# Reading the face of a head-tail adaptor, one side chain at a time

The target is a head-tail adaptor from Bacillota, possibly one domain of it.

Target sequence: MLAGLLNETVTVERVGRTSDGQGGWLESWQEVGIQRARVRPASAREREAGRVTEALITHVVYLPPGADVRRGDRIRRANGEELTVVAVRRPSAGHHLEVDAEATQHGG

Starting binder, 69 residues: SEDELEDIADRTLFIVSNQVGPNANITEDELVAKMVRFFLSEYPDLGYSEEEATELFREFLEAVAKENQ

The two are predicted to dock like this:
């Protein structure tokens, strides 16, 4: 109960291709997994580091060490916010993953 | 620095809460104790005593609880 209140559940999505039935392909976001997560805003230092590498980092996401997540994936938060995975960091201690992410606009 | 400490606290909270699981019947004091043990084990060079770390994580959890309201 207490632990569940401190973290959130997010959905990891990835672009997949399915046949359109006419020899072509349709691209769509497909659910890859549902994960416990902690999401926080990126610090000023982290935002500046992203600007040096031309990456827009607005959030950092902590995920369990076995989570299937890749650059380009979308993380959907319970509040509806969508975050695009810019980079996945795997600290050597192996306790968790750290994901650098960019918040995206709805629609468009 | 304060930003690094906040990041470490967030990291510690996630790691420990993930280890205990969402269905754990754990008190706040037990959660704090687990976070303190993890923190002191992983960051001995920061020089915190058990009492200082306990205060840190109690304050941190209070702040997190307010954010979730």
């Amino acid at each position: 109960m207490l632990a569940g209140l401190l973290n959130e559940t997010v959905t990891v999505e990835r672009v997949g291709r399915t046949s359109d039935g006419q020899g072509g392909w349709l691209e769509s976001w497909q659910e890859v997994g549902i994960q416990r997560a902690r999401v926080r805003p990126a610090s000023a230092r982290e935002r500046e580091a992203g600007r040096v590498t031309e990456a827009l980092i607005t959030h950092v996401v902590y995920l369990p060490p076995g989570a299937d997540v890749r650059r380009g994936d979308r993380i959907r938060r319970a509040n509806g916010e969508e975050l695009t995975v810019v980079a996945v960091r795997r600290p050597s201690a192996g306790h968790h993953l750290e994901v650098d992410a960019e918040a995206t606009q709805h629609g468009g | 620095s304060e930003d690094e400490l906040e990041d470490i606290a967030d990291r510690t909270l996630f790691i420990v809460s993930n280890q205990v699981g969402p269905n754990a019947n754990i008190t706040e004091d037990e959660l704090v104790a687990k976070m303190v043990r993890f923190f002191l084990s992983e960051y001995p060079d920061l020089g915190y005593s058990e009492e200082e770390a306990t205060e840190l994580f109690r304050e941190f959890l209070e702040a997190v609880a307010k954010e979730n309201q």

Every structure and every outcome described here is computed; none has been measured.

## Along the first helix and across to the second

What happens when a charge that meets nothing is removed? Glu6 sits on the binder's helix 1 with no steady contact to the target, and the edit is glutamate 6 to asparagine. The modelled interface stays about level with the starting design, which remains the reference. Asn6 finds no steady partner either. With no contact before or after, there is probably little here for the change to act on.

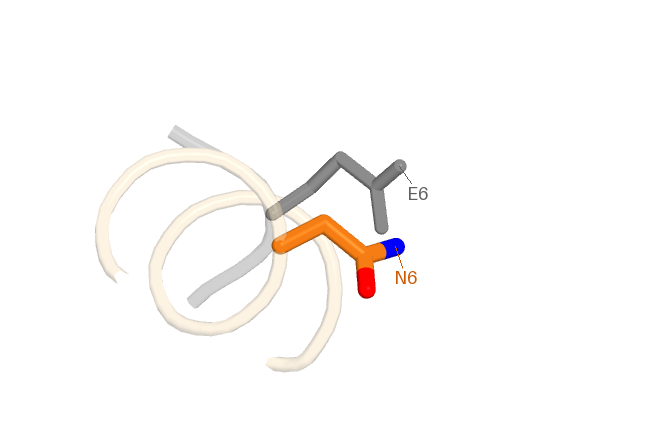
Close-up of glutamate 6 to asparagine, with the old side chain gray and the new one orange; target residues would be blue, but none is close enough to be drawn. Only one of the repeated predictions is pictured each time, with dashes for its possible hydrogen bonds; the text counts only contacts that most of the models share.

Does a salt bridge earn its place? On helix 1, the binder's Arg11 lies against the target's Tyr62 and His96 and pairs its charge with the target's Glu98. The edit is arginine 11 to valine. By the model, this design is far more likely to bind, and it becomes the reference. Val11 still rests on Tyr62 and His96, without the salt bridge. Elsewhere, the binder's Phe14 gains a backbone hydrogen bond to the target's Asn7, and the Ser17 side chain gains one to Asn7's backbone, while Glu4 loses its salt bridge with Arg45. A likely reason is that a compact, nonpolar side chain suits the surface of Tyr62 and His96 better than a long charged one.

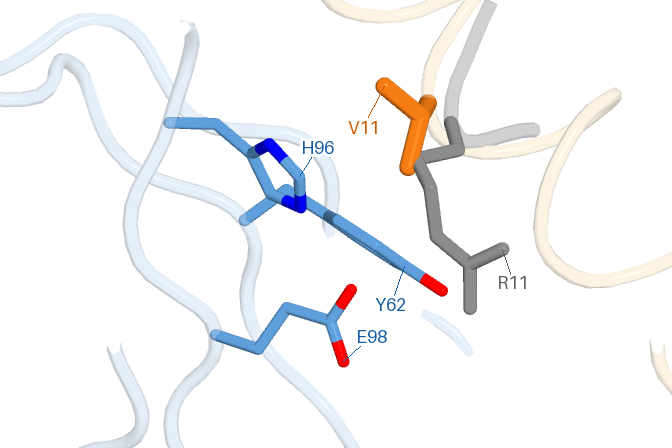
Close-up of arginine 11 to valine, with the target's Tyr62, His96 and Glu98.

Can an aromatic ring at the rim use an added hydroxyl? Phe38, on the binder's helix 2, only grazes the target's His95. The edit is phenylalanine 38 to tyrosine. The prediction hardly moves, and the reference keeps its phenylalanine. Tyr38 meets His95 just as lightly. The ring is retained and the hydroxyl brings no new contact, which fits the flat result.

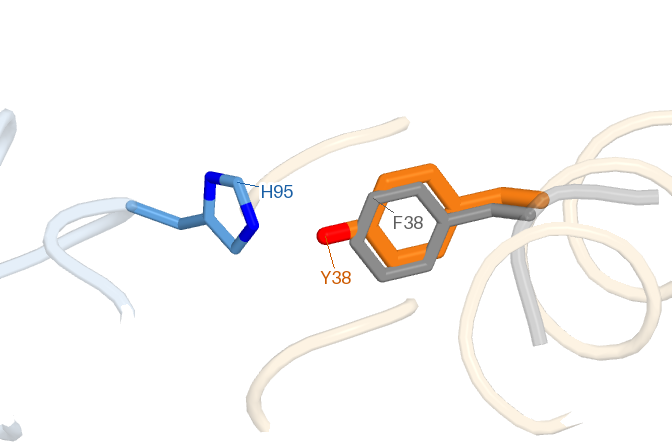
Close-up of phenylalanine 38 to tyrosine, with the target's His95.

If leucine fits against a surface, would a bigger ring fit better? The binder's Leu13, on helix 1, rests on the target's Arg38. The edit is leucine 13 to phenylalanine. The modelled interface deteriorates badly, so Leu13 stays. Phe13 does reach more of the target, touching Leu5 and Leu6 as well as Arg38. But the binder's helix 3 loses ground: Leu61 leaves Leu5, Val64 leaves Arg38, and Asn68 drops its hydrogen bond to the backbone of Gly4. The larger ring probably crowds a space that leucine fills without disturbing its neighbours.

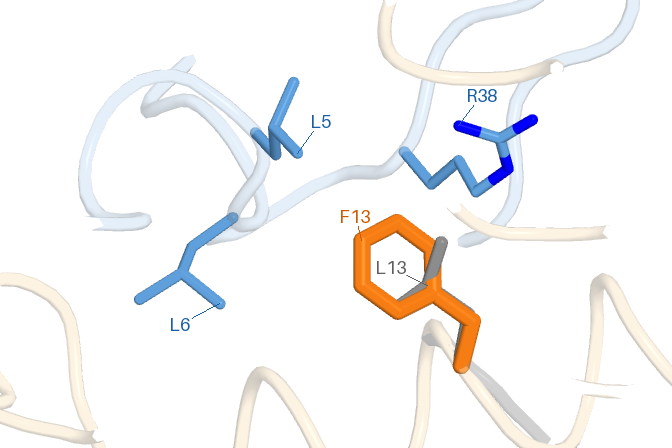
Close-up of leucine 13 to phenylalanine, with the target's Leu5, Leu6 and Arg38.

## The end of helix 1, beside Asn7 and Arg36

What can one extra carbon do for an amide? Asn18, near the end of the binder's helix 1, hydrogen-bonds to the target's Asn7. The edit is asparagine 18 to glutamine, which keeps the same chemical group on a longer arm. The modelled interface plainly improves, and Gln18 joins Val11 in the reference. Gln18 keeps the bond to Asn7, adds one to the backbone of the target's Arg36 and lies against Arg36 too. The longer reach is the likely source of the gain.

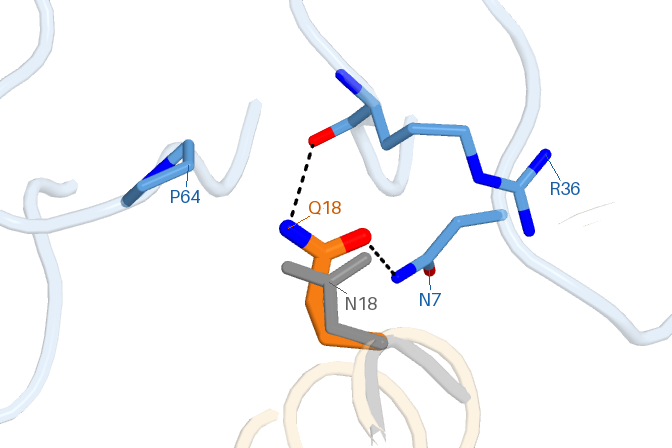
Close-up of asparagine 18 to glutamine, with the target's Asn7, Arg36 and Pro64.

One turn earlier, is there room for something large and greasy? The binder's Ser17 sits against the target's Leu6 and Asn7, and its side chain hydrogen-bonds to Asn7's backbone. The edit is serine 17 to leucine. By the model, this design is far less likely to bind, and Ser17 is retained. The prediction no longer settles on a dependable arrangement, so the new contacts cannot be read. Leucine is bulkier than serine and cannot make its hydrogen bond; either difference could contribute.

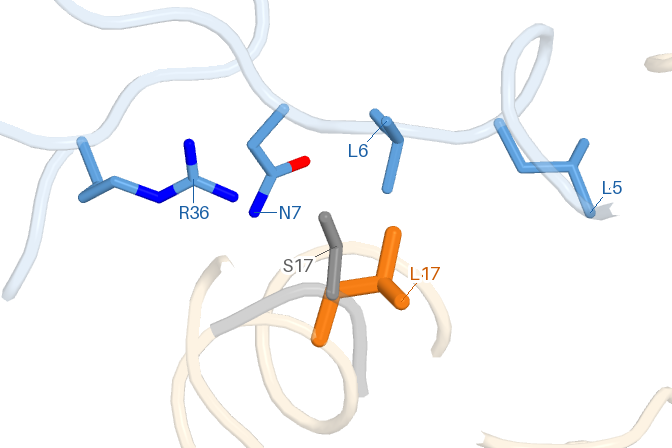
Close-up of serine 17 to leucine, with the target's Leu5, Leu6, Asn7 and Arg36.

## The third helix and the loop, near Leu5 and Leu2

Would a nonpolar side chain do better than a polar one beside a leucine? Asn68, at the end of the binder's helix 3, hydrogen-bonds through its side chain to the backbone of the target's Gly4. The edit is asparagine 68 to leucine. The prediction falls sharply, and the reference keeps Asn68. Leu68 now rests on the target's Leu5, but the bond to Gly4 is gone, and the binder's Leu31 and Leu61 lose their contacts with Leu6 and Leu5. The new nonpolar contact apparently does not repay the lost hydrogen bond and the disturbance around it.

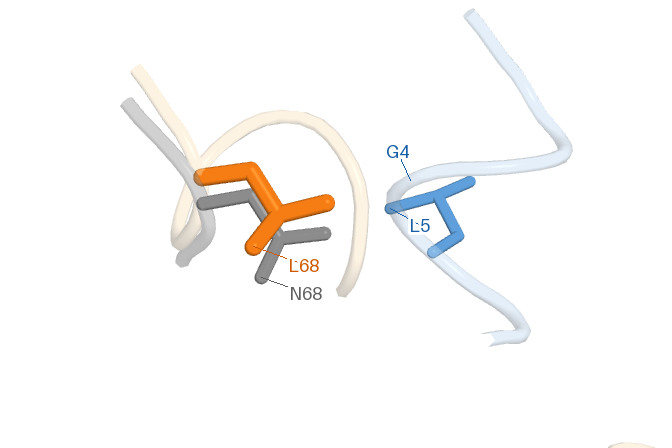
Close-up of asparagine 68 to leucine, the old binder laid onto the new pose, with the target's Gly4 and Leu5.

How much can it matter to move a single methyl group? Ile26 lies in the binder's loop between helices 1 and 2, brushing the target's Leu2. The edit is isoleucine 26 to leucine, the same size and just as nonpolar. The modelled interface is far worse, and the edit is dropped. Leu26 meets Leu2 as faintly as before. The losses lie elsewhere: both the Phe14 backbone bond and the Ser17 side-chain bond to the target's Asn7 disappear, as does Leu31's contact with Leu6. The contacts at position 26 itself do not explain so large a fall.

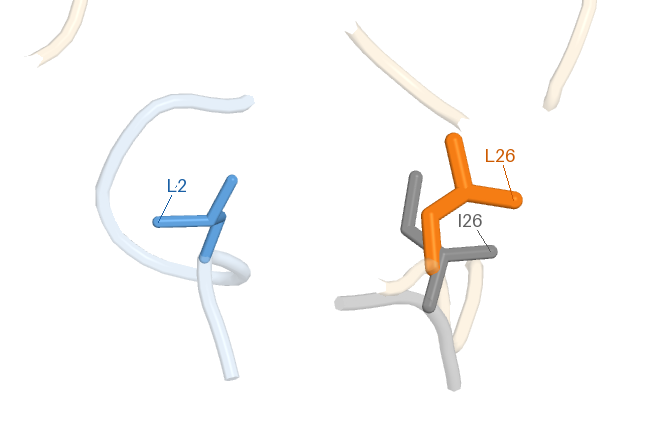
Close-up of isoleucine 26 to leucine, with the target's Leu2.

## Around His95 and Arg36

What if a negative charge near a histidine becomes a positive one? Glu42, on the binder's helix 2, comes only lightly against the target's His95. The edit is glutamate 42 to lysine. The outcome is about even, so Glu42 remains in the reference. Lys42 nevertheless hydrogen-bonds to His95 and lies along it. More contact has appeared without a better prediction, which suggests that this spot counts for little.

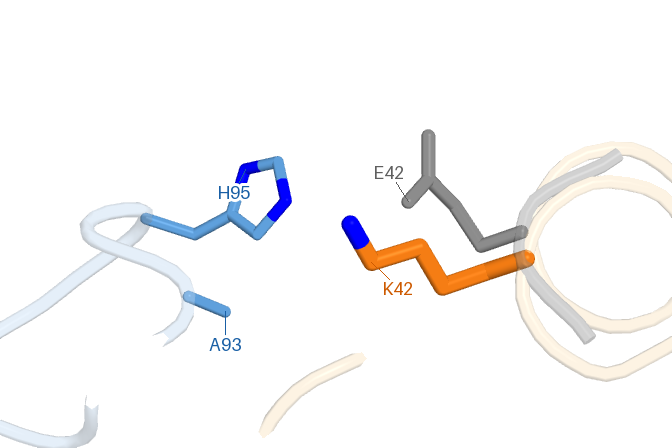
Close-up of glutamate 42 to lysine, with the target's Ala93 and His95.

Arginine often stacks well with aromatic rings, so what would tryptophan do beside one? Pro22, in the loop after the binder's helix 1, rests on the target's Arg36. The edit is proline 22 to tryptophan. By the model, the design is far less likely to bind, and Pro22 stays. Trp22 covers both Asn7 and Arg36, but the whole binder shifts. Its Asp3 loses a salt bridge with Arg45, Leu13 leaves Arg38 for Leu6, and Phe14 gives up its backbone bond to Asn7. The large ring system probably cannot be seated here without moving the rest.

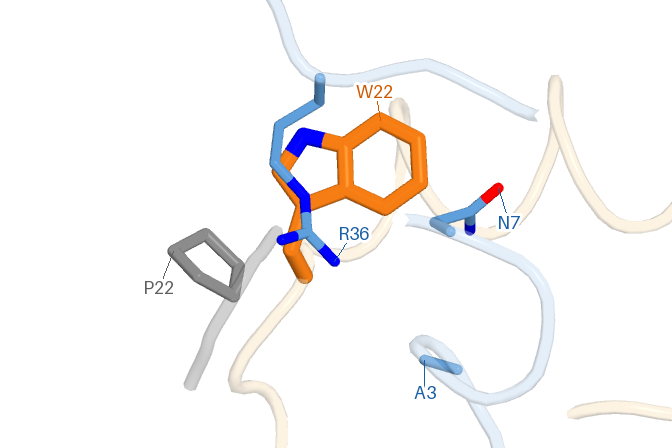
Close-up of proline 22 to tryptophan, the old binder laid onto the new pose, with the target's Ala3, Asn7 and Arg36.

## Helix 1 again, facing Arg38 and Asn7

Leu13 has met a larger ring; how does it compare with a charged chain? In the reference this binder residue still rests on the target's Arg38. The edit is leucine 13 to lysine. The modelled interface deteriorates severely, and leucine is kept again. Lys13 brings a positive charge close to Arg38, which is also positive. The Ser17 side chain loses its bond to Asn7's backbone, even as the binder's Phe38 and Glu42 gain contact with His95. Repulsion between like charges is a likely part of the cost.

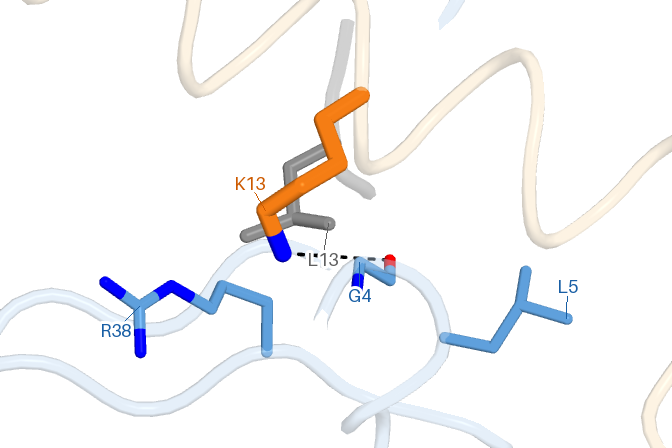
Close-up of leucine 13 to lysine, with the target's Gly4, Leu5 and Arg38.

Is Gln18 valuable for its length or for its amide? In the reference it hydrogen-bonds to the target's Asn7 and to Arg36's backbone, and lies against Arg36. The edit is glutamine 18 to leucine, which keeps some of the bulk but none of the polarity. The prediction drops a long way, and Gln18 remains. Leu18 touches Arg36 and Pro64, but both side-chain hydrogen bonds vanish, and Phe14 loses its backbone bond to Asn7. The amide seems to matter, since nonpolar contact does not replace it.

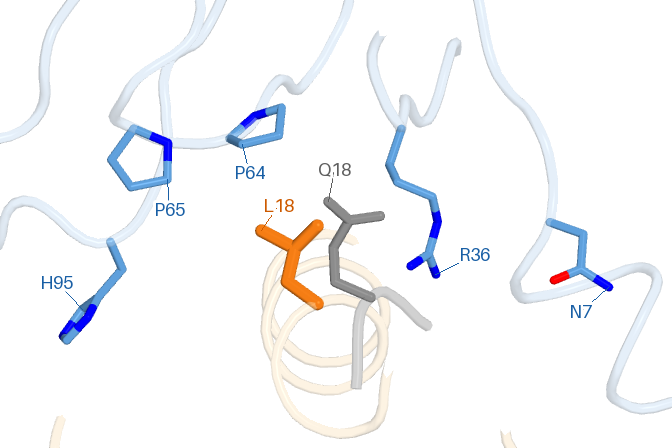
Close-up of glutamine 18 to leucine, with the target's Asn7, Arg36, Pro64, Pro65 and His95.

## The loop and helix 2, near Leu6

Can a small loop residue grow a little? The binder's Ala24 just reaches the target's Leu6. The edit is alanine 24 to valine. The modelled interface is essentially unchanged, and the reference keeps alanine. Val24 has no steady contact with the target at all. The original touch was so faint that losing it probably costs little.

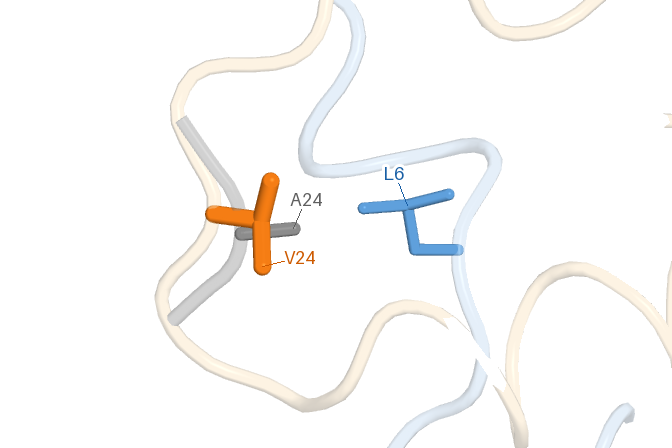
Close-up of alanine 24 to valine, with the target's Leu6.

Would a ring on helix 2 gather more of the target's nonpolar patch? The binder's Leu31 rests on the target's Leu6. The edit is leucine 31 to phenylalanine. By the model, binding is neither more nor less likely, and Leu31 stays. Phe31 spans Leu2 and Leu6, and elsewhere the binder's Phe38 and Glu42 settle against His95. These additions do not register as a gain, and the contacts do not show why.

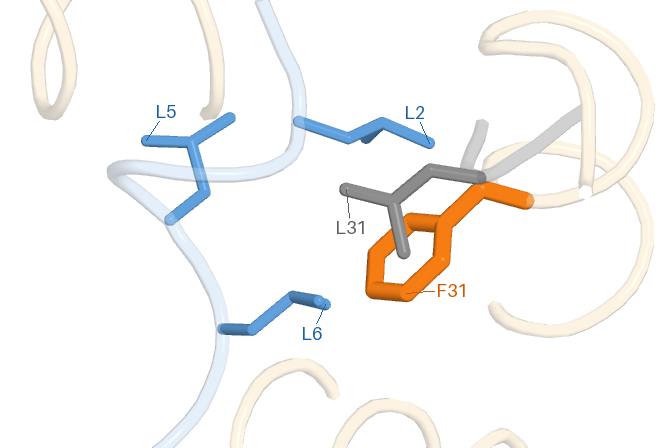
Close-up of leucine 31 to phenylalanine, with the target's Leu2, Leu5 and Leu6.

## Between the arginines and Leu5

Facing two arginines, is a full negative charge better than a neutral amide? Asp10, on the binder's helix 1, forms salt bridges with the target's Arg38 and Arg40 and lies against Tyr62. The edit is aspartate 10 to asparagine. The modelled interface improves plainly, and Asn10 enters the reference beside Val11 and Gln18. Asn10 keeps its place on Tyr62 and hydrogen-bonds to Arg38, but both salt bridges are gone. The contact list alone would not foretell this gain; perhaps the neutral amide pays less for leaving water than the charge does.

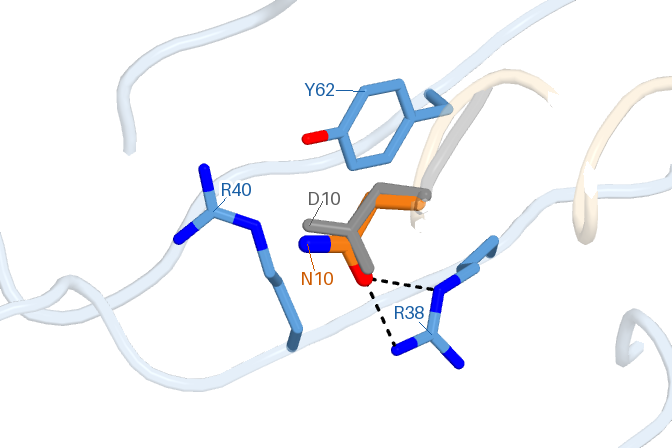
Close-up of aspartate 10 to asparagine, with the target's Arg38, Arg40 and Tyr62.

What does a long, charged chain do where a methyl group sits? Ala65, on the binder's helix 3, scarcely reaches the target's Leu5. The edit is alanine 65 to lysine. The prediction is far poorer, so Ala65 stays. Lys65 lies against Leu5, and the binder's Asp7 gains a salt bridge with Arg45. Yet Phe14's backbone bond and Ser17's side-chain bond to Asn7 are lost, along with Gln18's packing against Arg36. A long charged chain is probably a poor match for the nonpolar Leu5.

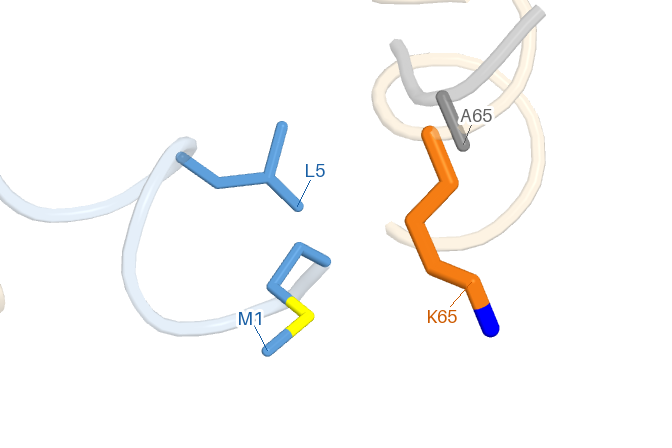
Close-up of alanine 65 to lysine, with the target's Met1 and Leu5.

## Places at the margin

Does a new charge in the loop make itself felt? The binder's Asn25 has no steady contact with the target. The edit is asparagine 25 to aspartate. There is no real change in the prediction, and Asn25 is kept. Asp25 touches nothing steadily either, so its charge probably lacks a close partner.

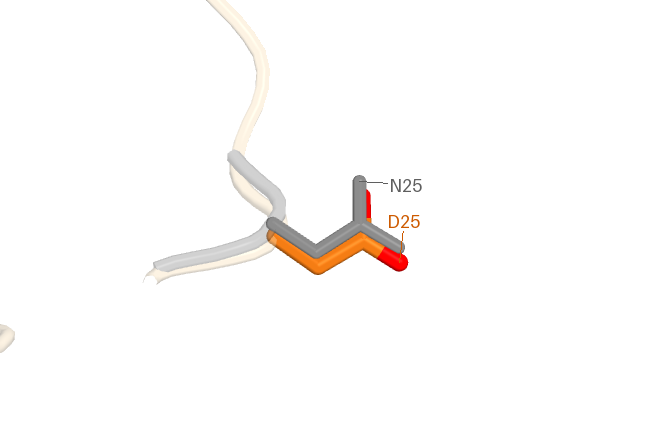
Close-up of asparagine 25 to aspartate, with no target residue close enough to be drawn.

And a larger nonpolar side chain on helix 1, at a position without contacts? The binder's Ala9 meets nothing on the target. The edit is alanine 9 to leucine. The design comes out level with the reference, which keeps alanine. Leu9 also makes no steady contact, although the binder's Glu67 gains a salt bridge with Arg38 and touches Pro41. Those distant gains bring no visible benefit, and the contacts do not say why.

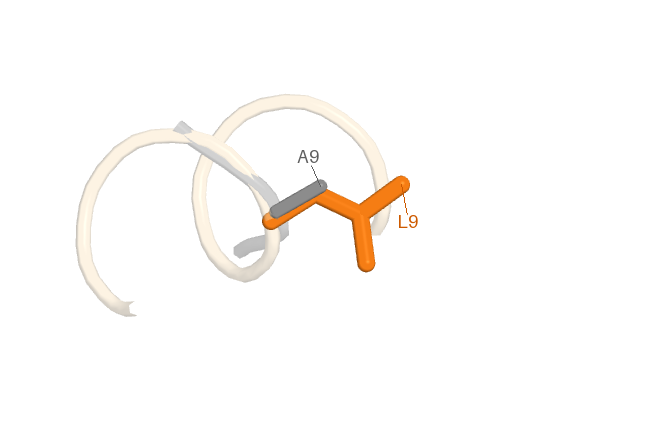
Close-up of alanine 9 to leucine, with no target residue close enough to be drawn.

What if a nonpolar residue against a histidine becomes acidic? The binder's Ile15, on helix 1, rests on the target's His95. The edit is isoleucine 15 to glutamate. The predicted outcome is much the same, and Ile15 remains. Glu15 makes only slight contact with His95 and His96. That so little follows from the weaker packing suggests Ile15 carries little of the interface.

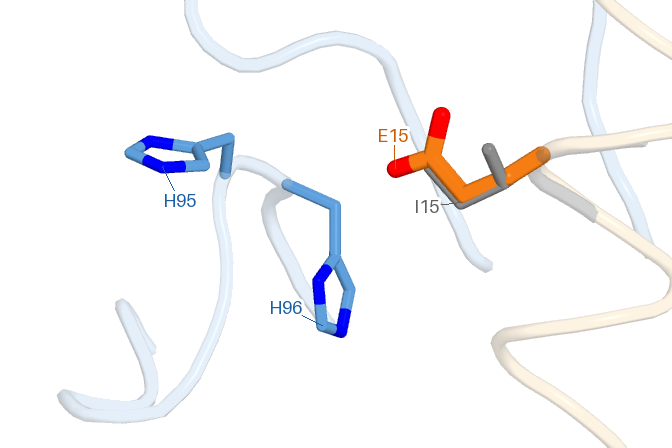
Close-up of isoleucine 15 to glutamate, with the target's His95 and His96.

The best design overall is therefore the one carrying Val11, Gln18 and Asn10, and its modelled interface is far better than that of the starting binder.

Best design: SEDELEDIANVTLFIVSQQVGPNANITEDELVAKMVRFFLSEYPDLGYSEEEATELFREFLEAVAKENQ

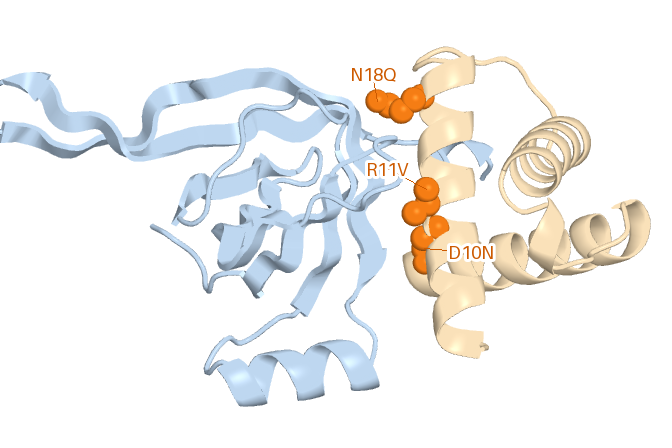
The whole complex, target pale blue and binder pale orange, with the side chains that differ from the start shown as orange spheres.

## What this target wants from a binder

The predictions favor a first helix that meets the target with modest, well-fitted side chains. At position 11, compact, nonpolar valine is preferred to arginine against Tyr62 and His96. At position 10, a neutral amide beside Arg38 and Tyr62 is preferred to an acid, so a salt bridge is not automatically worth keeping. At position 13, leucine suits Arg38 and its surroundings, whereas both a larger ring and a positive charge are heavily penalized.

Near Asn7 and Arg36, polarity and reach count. Position 18 favors glutamine over asparagine, and both over leucine. Position 17 favors small, polar serine over leucine. Phe14 lies at the center of the modelled contacts, but it is never varied, so its own worth remains untested. Its backbone bond to Asn7 is missing from several of the poorest designs, though not from all of them for certain.

Around these, the predictions favor proline at 22 over tryptophan, asparagine at 68 over leucine, alanine at 65 over lysine and isoleucine at 26 over leucine, the last for reasons the contacts leave unclear. Positions 6, 9, 15, 24, 25, 31, 38 and 42 tolerate the single edits tried, which does not show that they tolerate everything.

What to avoid is bulk or charge that displaces neighbours, and the habit of counting contacts. Extra touches on His95 appear in several poor designs and never accompany a gain. By these predictions, a side chain is better judged by whether it suits its place and leaves the rest of the interface intact.